# Mutations in a nanobody directed at ribonuclease P protein component 4

The starting design was a 112-residue nanobody (VHH) that sat against ribonuclease P protein component 4 using both its CDR loops and its framework. All structures and binding changes described here came from computational prediction, not from experiment.

Target sequence: MDNKDAHRIAKKRIEYLLALAESEALRDNFLRGKRYVELARRIGLRTNTSMPKGFMYCRKCLNPLIPGKNCHVRLRSNRVVIHCHNCGNIKRIPYLKEKRKAKKCQGFQEPS

Starting nanobody sequence: EVQLVESGGGLVQAGGSLRLSCVASGIDFSRRRMAWYRQPPGNERDWVATIERTGTTYADSVKGRFTVSRDNAKNTLYLQMNSLEPEDTATYYCWDYYDQIWGQGTLVTVSS

The two are predicted to dock like this:
């Protein structure tokens, strides 16, 4: 299988599953939302396809994160701090202006 | 390069209304997770509302008074603020979860 085709198919599947996860989390169905995130992550690992940058989920308990429902988001020390209410995990995202053209050259890129 | 520009802030009396805008350039953010935050004078920046792909969420302090929406044709995110209280006085920022970038903010002052 061509790796570009596998990544393209996996991205579509992941996007679909994450839309379902978000929909379930918005309706307070957090267990079902978690299951969709687990499936999407499994597909990503199997096909070496990263999770989308804009999807928020807890990397410890794998719940989709919805501010105001199961997490809160604050600005602390020039970082965006996300606190998962399910397991207590805290994720800190740098928000400082990265060099616009040098975003790829930061030396840290993670699967989302 | 992605830029977010907030506008619409100003001085308003308690009980009044304002509509804030956040215009994005350099990208189409019609399906992105976007948020409004606010920073009261001398305090930390706190979450106000998030617009997801399939829904919206609000901080308890603004629920029922604030409405977030977007106009995809104009790449613009809106925050309609009604029944304003002096405690709503803050600089309001929009946030793009995808590119992890802030706007410059727009000041809202609510007088008693």
């Amino acid at each position: 299988m061509d790796n570009k085709d596998a990544h393209r198919i996996a991205k579509k599947r992941i996007e679909y599953l994450l839309a379902l996860a978000e929909s379930e989390a918005l309706r307070d169905n957090f267990l079902r939302g978690k299951r969709y995130v687990e499936l999407a992550r499994r597909i990503g690992l199997r096909t070496n396809t990263s999770m989308p940058k804009g999807f928020m989920y807890c990397r410890k308990c794998l719940n989709p994160l919805i501010p105001g429902k199961n997490c809160h988001v604050r600005l602390r020390s020039n970082r965006v701090v996300i606190h998962c209410h399910n397991c207590g995990n805290i994720k800190r995202i740098p928000y400082l202006k990265e060099k616009r053209k040098a975003k790829k050259c930061q030396g840290f890129q993670e699967p989302s | 390069e992605v830029q977010l520009v907030e506008s619409g802030g100003g001085l308003v009396q308690a009980g009044g209304s304002l509509r804030l805008s956040c215009v994005a350039s350099g990208i189409d953010f019609s399906r992105r997770r976007m948020a409004w935050y606010r920073q009261p004078p001398g305090n930390e920046r706190d979450w106000v509302a998030t617009i997801e792909r399939t829904g919206t969420t609000y901080a308890d302090s603004v629920k029922g008074r604030f409405t977030v929406s977007r106009d995809n044709a104009k790449n613009t995110l809106y925050l309609q603020m009604n029944s304003l209280e002096p405690e709503d006085t803050a600089t309001y920022y929009c946030w793009d979860y995808y590119d992890q970038i802030w706007g410059q903010g727009t000041l809202v002052t609510v007088s008693s």

Residues are numbered sequentially along each chain, not by an antibody scheme. CDR1 residue R33 formed a salt bridge with target E22, on a helix that CDR2 also contacted. CDR3 lay across the target's K53–M56 loop and reached its strand residues V80 and I93. Framework residues Y37, R45, W47 and W102 covered target V73, L75, P67 and Y95, respectively. Each design below was made from, and compared with, the best design up to that point, called the parent. All mutations were in the nanobody.

1. Y98F and D99L changed adjacent CDR3 residues. Y98 had packed against target K53 and G54, while D99 had grazed K53. The result was a large predicted loss, and the parent was kept. The variant could not be placed reliably on the target. Removing an acid near a lysine may have been costly, but this design did not separate the two mutations.

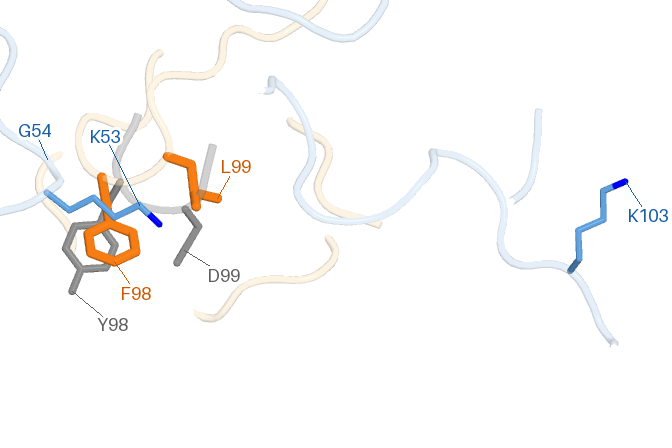
Y98F and D99L are shown with target K53, G54 and K103, with old side chains in gray, new ones in orange and target residues in blue. Each close-up shows one of several predicted models, with close polar atoms joined by dashes; the text follows the consensus of the predictions, so the two can differ.

2. Y98F was next paired with R53L in CDR2, where the backbone of R53 had hydrogen-bonded to target E22. The pair was predicted to be neutral and was not adopted. L53 only brushed E22, and F98 kept the tyrosine's contacts with target K53 and G54. The hydroxyl thus appeared dispensable, making D99L the likelier cause of the loss in design 1.

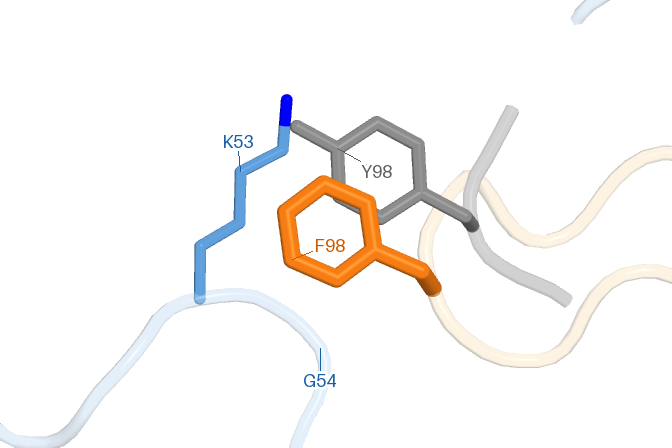
Y98F is shown beside target K53 and G54.

3. T50I replaced a CDR2 threonine at the edge of target P67, and Y97W enlarged a CDR3 residue resting on target M56. Together they were predicted to diminish binding and were dropped. No dependable pose emerged, so contacts could not explain the loss or assign it to either mutation.

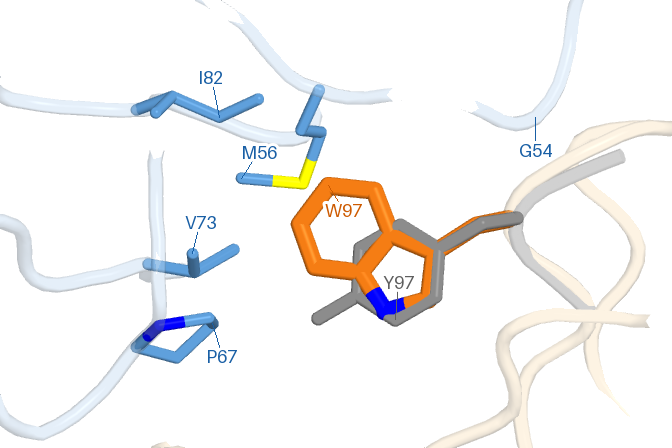
Y97W is shown with the variant laid onto the parent's pose, near target G54, M56, P67, V73 and I82.

4. E52F and T54V altered the side of CDR2 facing the target helix. E52 had packed against target E22 and L26, close to the like charge of E22, and T54 had hydrogen-bonded to E22 through side chain and backbone. This design gave a predicted gain and became the parent. F52 packed against target E22, L26 and I66, and V54 against S23. W47 picked up target V73, although R33 lost a hydrogen bond to the target L65 backbone and T57 lost its packing on I66. Relief of charge repulsion and better nonpolar coverage probably outweighed the lost bonds, but neither mutation was tested alone.

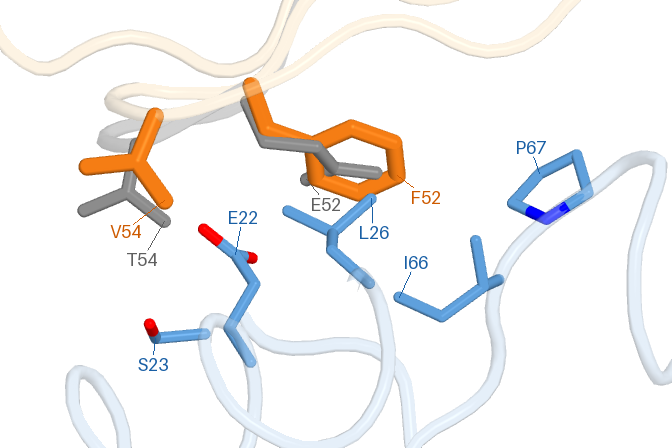
E52F and T54V are shown with target E22, S23, L26, I66 and P67.

5. R33H and Y97I changed two residues in contact with target M56, of which R33 also made the salt bridge to target E22. A predicted loss followed, and the parent stood. The pose shifted, and V54 left target S23. I97 still touched M56, whereas H33 packed against and hydrogen-bonded to E22 without reaching M56. The shorter, mostly neutral histidine was plausibly a poor substitute for arginine, though Y97I may have contributed.

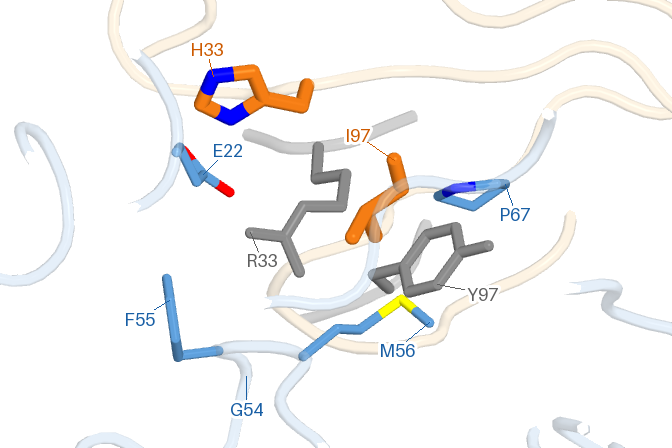
R33H and Y97I are shown with target E22, G54, F55, M56 and P67.

6. D99E and I101L were conservative CDR3 mutations. In this parent, D99 had lightly touched target K97 and I101 had packed against it. Predicted binding was essentially unchanged, and neither was retained. E99 had no persistent contact and L101 only skimmed K97, suggesting that this packing mattered little.

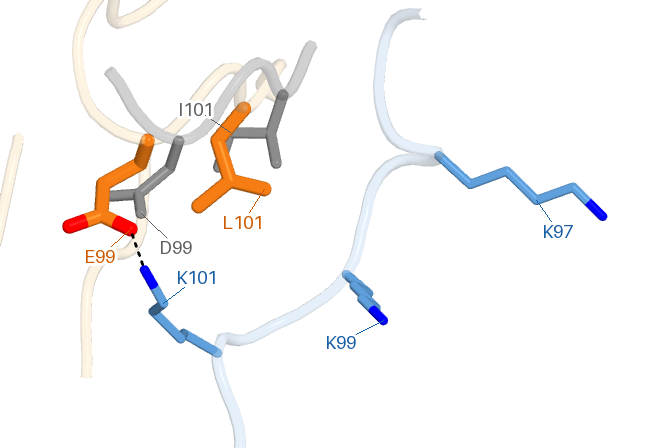
D99E and I101L are shown with target K97, K99 and K101.

7. Y97W was tested alone, replacing the tyrosine on target M56. It was predicted to be neutral, so the parent remained. W97 kept M56 and extended to target V73 and I82, but W47 lost V73, W102 lost target L75, and R45 lost a backbone hydrogen bond with L75. The larger ring apparently traded framework contacts for its own. Its tolerance here cast suspicion on T50I in design 3, although the parents differed.

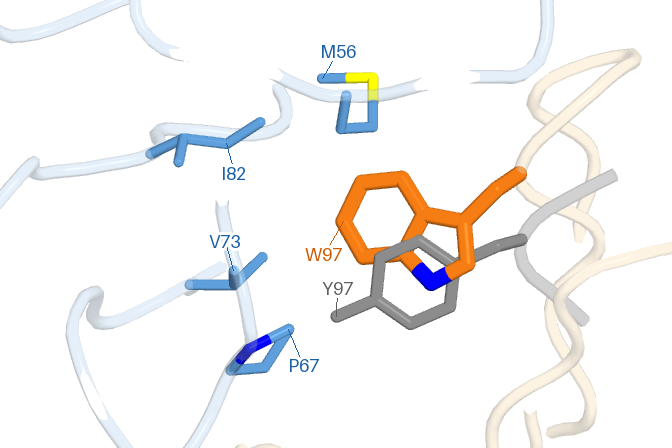
Y97W is shown among target M56, P67, V73 and I82.

8. T57L removed a CDR2 threonine that had hydrogen-bonded to the backbone of target P67, and Y97S removed the ring on target M56. The combination was predicted to be deleterious and was discarded. In a shifted pose, L57 packed against target K69 and S97 still touched M56. W95 moved from target V80 to M56 and V73, while R45 lost its backbone bond to target L75 and W47 lost V73. Leucine's inability to make a side-chain hydrogen bond and serine's small size were both possible causes.

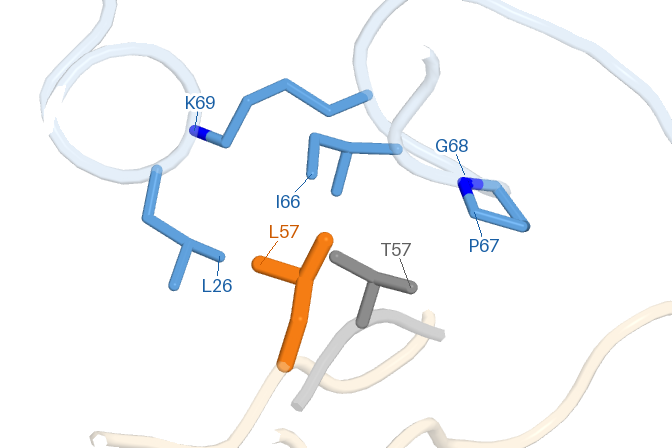
T57L is shown with target L26, I66, P67, G68 and K69.

9. R53D reversed the charge of a CDR2 residue that had only grazed target A19 and E22. The mutation brought a predicted loss and was not kept. D53 made no lasting contact, the pose moved, and W47 lost target V73. Since leucine had been tolerated here, repulsion from target E22 seemed a better explanation than a need for arginine.

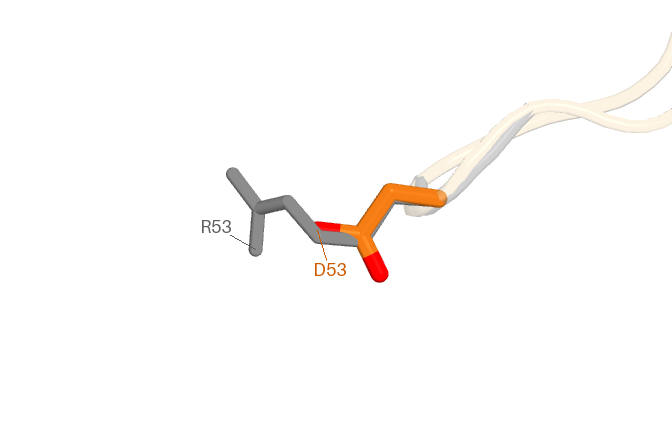
R53D is shown with the parent laid onto the new pose, with no target residue close enough to be drawn.

10. Y97L put an aliphatic side chain in place of the ring on target M56. No appreciable change in binding was predicted, and the parent was retained. L97 kept the M56 contact, although the pose shifted, R45 lost its backbone bond to target L75, and W47 lost V73. In this parent, leucine apparently served about as well as tyrosine.

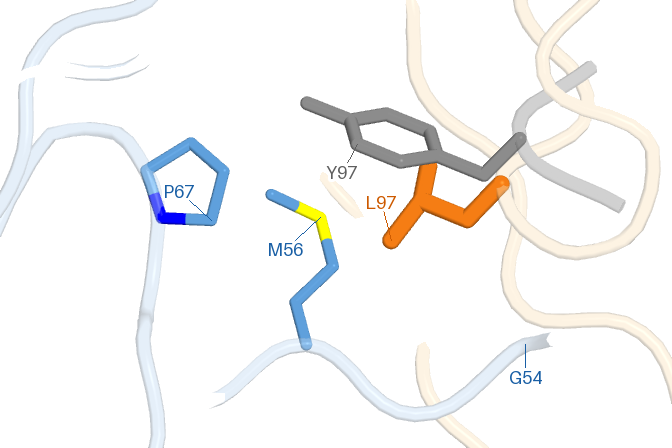
Y97L is shown with target G54, M56 and P67.

11. R53A shortened the arginine at the fringe of target A19 and E22, and Y97H placed a smaller ring at the position contacting target M56. The pair was predicted to boost binding, and both were carried forward. A53 made only slight contact with E22, while H97 packed against target G54 as well as M56. R33 regained its hydrogen bond to the target L65 backbone, and Q100 formed a backbone hydrogen bond with target L96. Histidine may have fitted the loop more closely, but R53A could have shared in the gain.

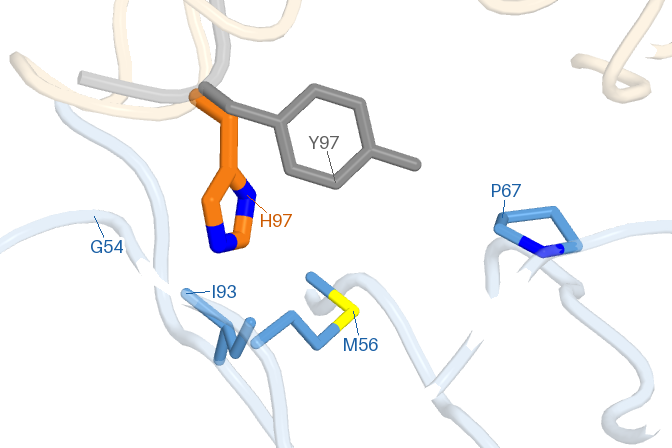
Y97H is shown with target G54, M56, P67 and I93.

12. T57N replaced the threonine that had hydrogen-bonded to the target P67 backbone and, in this parent, packed against target K69. It produced a large predicted gain, and this design became the parent. N57 kept both interactions and added target I66. R33 gained target F55 but lost its bond to L65, the A53 backbone bonded to target E22, and V54 reached target A19. The longer amide probably preserved the hydrogen bond, which leucine could not offer, while letting CDR2 settle against the helix.

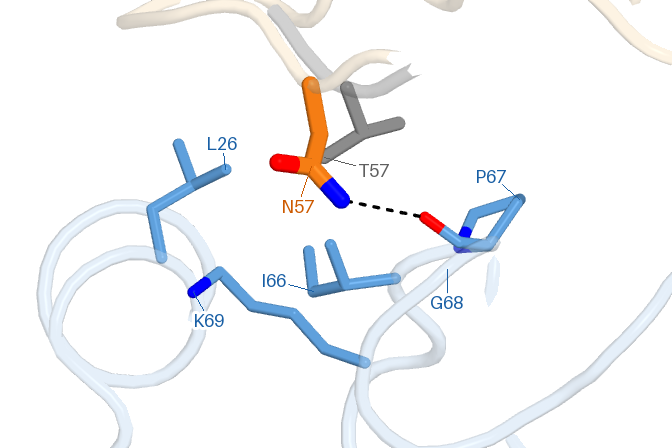
T57N is shown with target L26, I66, P67, G68 and K69.

13. D99T and I101Y revisited CDR3, where D99 had by now formed a salt bridge with target K53 and I101 packed against target L96. They were predicted to diminish binding and were set aside. T99 had no stable contact. Y101 spread over target L96, E98 and K99, but W95 lost target Y95 and Q100 lost target I93. The missing salt bridge, displacement of CDR3 by the tyrosine, or both could have accounted for the result.

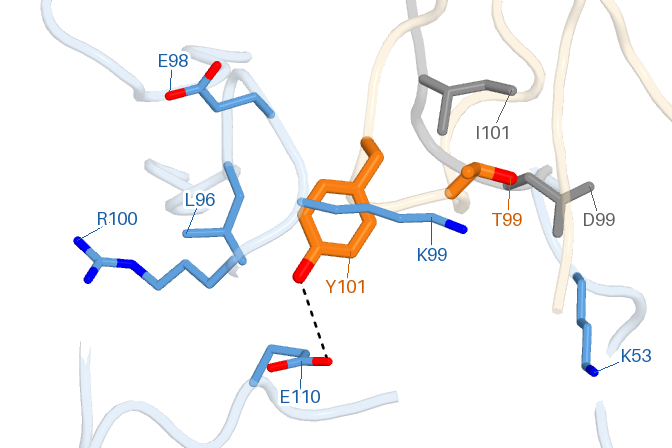
D99T and I101Y are shown with target K53, L96, E98, K99, R100 and E110.

14. R33W replaced the CDR1 arginine that had paired with target E22 and packed against target F55 and M56. The predicted loss was large, leaving the parent in place. W33 still touched all of these residues and hydrogen-bonded to E22, but could not form a salt bridge. As with histidine in design 5, a neutral hydrogen bond appeared unable to replace the charge pair.

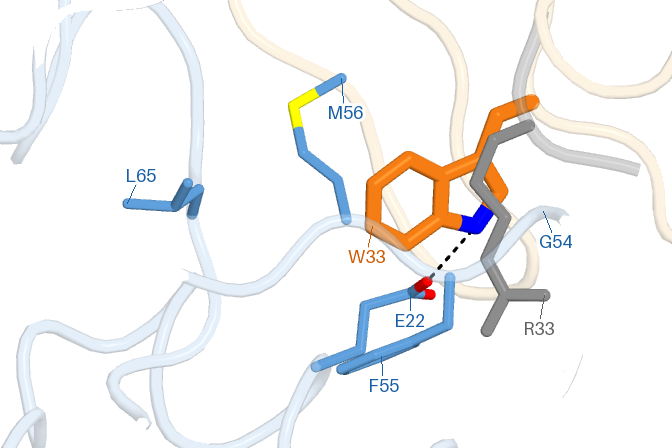
R33W is shown with target E22, G54, F55, M56 and L65.

15. G55V added a side chain to a CDR2 glycine that had brushed target L26, and Y98E replaced the ring on target K53 with an acid. The pair was predicted to be strongly deleterious and was rejected. The pose was too uncertain for contacts to give a reason. Valine may have strained the CDR2 turn, or glutamate may have failed to replace the ring's packing despite the nearby lysine.

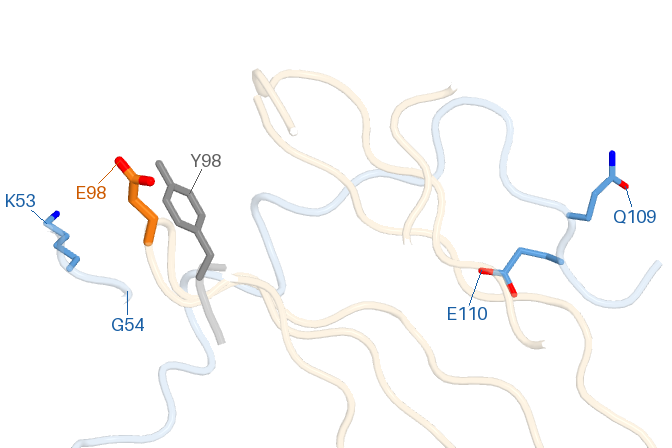
Y98E is shown with target K53, G54, Q109 and E110.

16. W95I and Y98S removed two CDR3 aromatics. W95 had packed against target V80, I93 and Y95, and Y98 against target K53. A large predicted loss resulted, and neither was adopted. I95 held no consistent contact, and S98 only grazed target K53 and G54. Y37 also lost target L75, H97 lost G54, and A53 lost its backbone bond to target E22. The smaller side chains probably left these surfaces poorly covered, though their separate effects were unresolved.

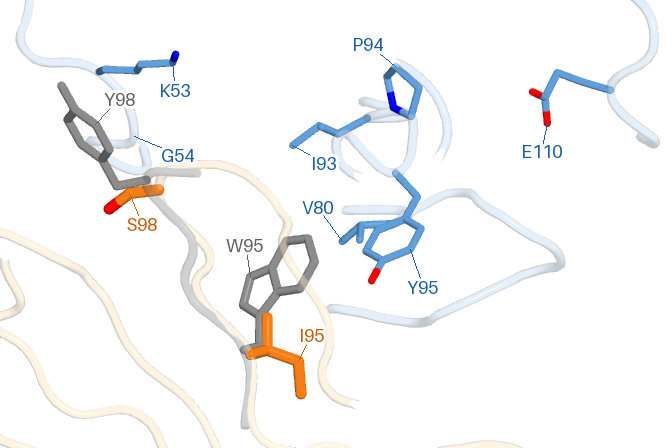
W95I and Y98S are shown with target K53, G54, V80, I93, P94 and Y95.

17. H97L replaced the histidine that had packed against target G54 and M56. It was predicted to diminish binding sharply, and the parent was kept. L97 scarcely reached M56, R33 lost target F55, Y37 lost target L75, and A53 lost its backbone bond to target E22. Leucine had matched tyrosine in design 10 but fell well short of histidine here, suggesting that the compact, polar ring supported the fit this later parent had acquired.

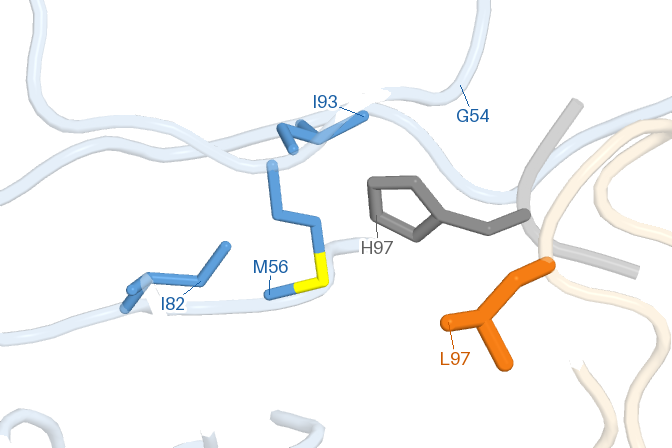
H97L is shown with target G54, M56, I82 and I93.

The best design overall was design 12, which carried E52F, R53A, T54V, T57N and Y97H. It showed a large predicted gain over the start, and its interface was modelled with confidence.

Final nanobody sequence: EVQLVESGGGLVQAGGSLRLSCVASGIDFSRRRMAWYRQPPGNERDWVATIFAVGTNYADSVKGRFTVSRDNAKNTLYLQMNSLEPEDTATYYCWDHYDQIWGQGTLVTVSS

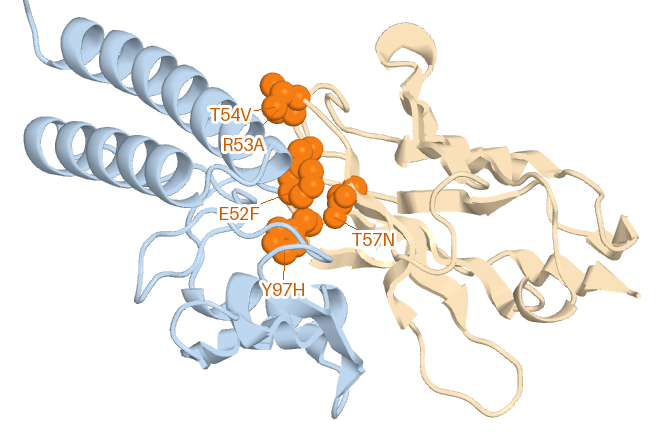
The final complex is shown with the target in pale blue, the nanobody in pale orange and the side chains that differ from the start as orange spheres.

At the target helix, the predictions favored arginine at nanobody position 33 to pair with target E22, alongside the nonpolar CDR2 residues F52, A53 and V54. Against the target's I66–K69 loop, they favored asparagine at position 57, which combined packing with a hydrogen bond to the backbone. The target's K53–M56 loop was best matched by histidine at position 97 and, on evidence from paired mutations, an aromatic ring at 98 and an acid at 99. Nanobody W95 covered the hydrophobic patch of target V80, I93 and Y95, flanked by framework contacts from Y37, R45, W47 and W102 that were not tested by mutation.

The predictions disfavored acids near target E22, removal of the positive charge at nanobody position 33, and leucine in place of H97. Less certainly, they argued against shrinking the aromatics at 95 and 98, neutralizing D99, or adding bulk at 50 and 55. Larger side chains that reached more of the target brought no predicted benefit when they cost contacts elsewhere.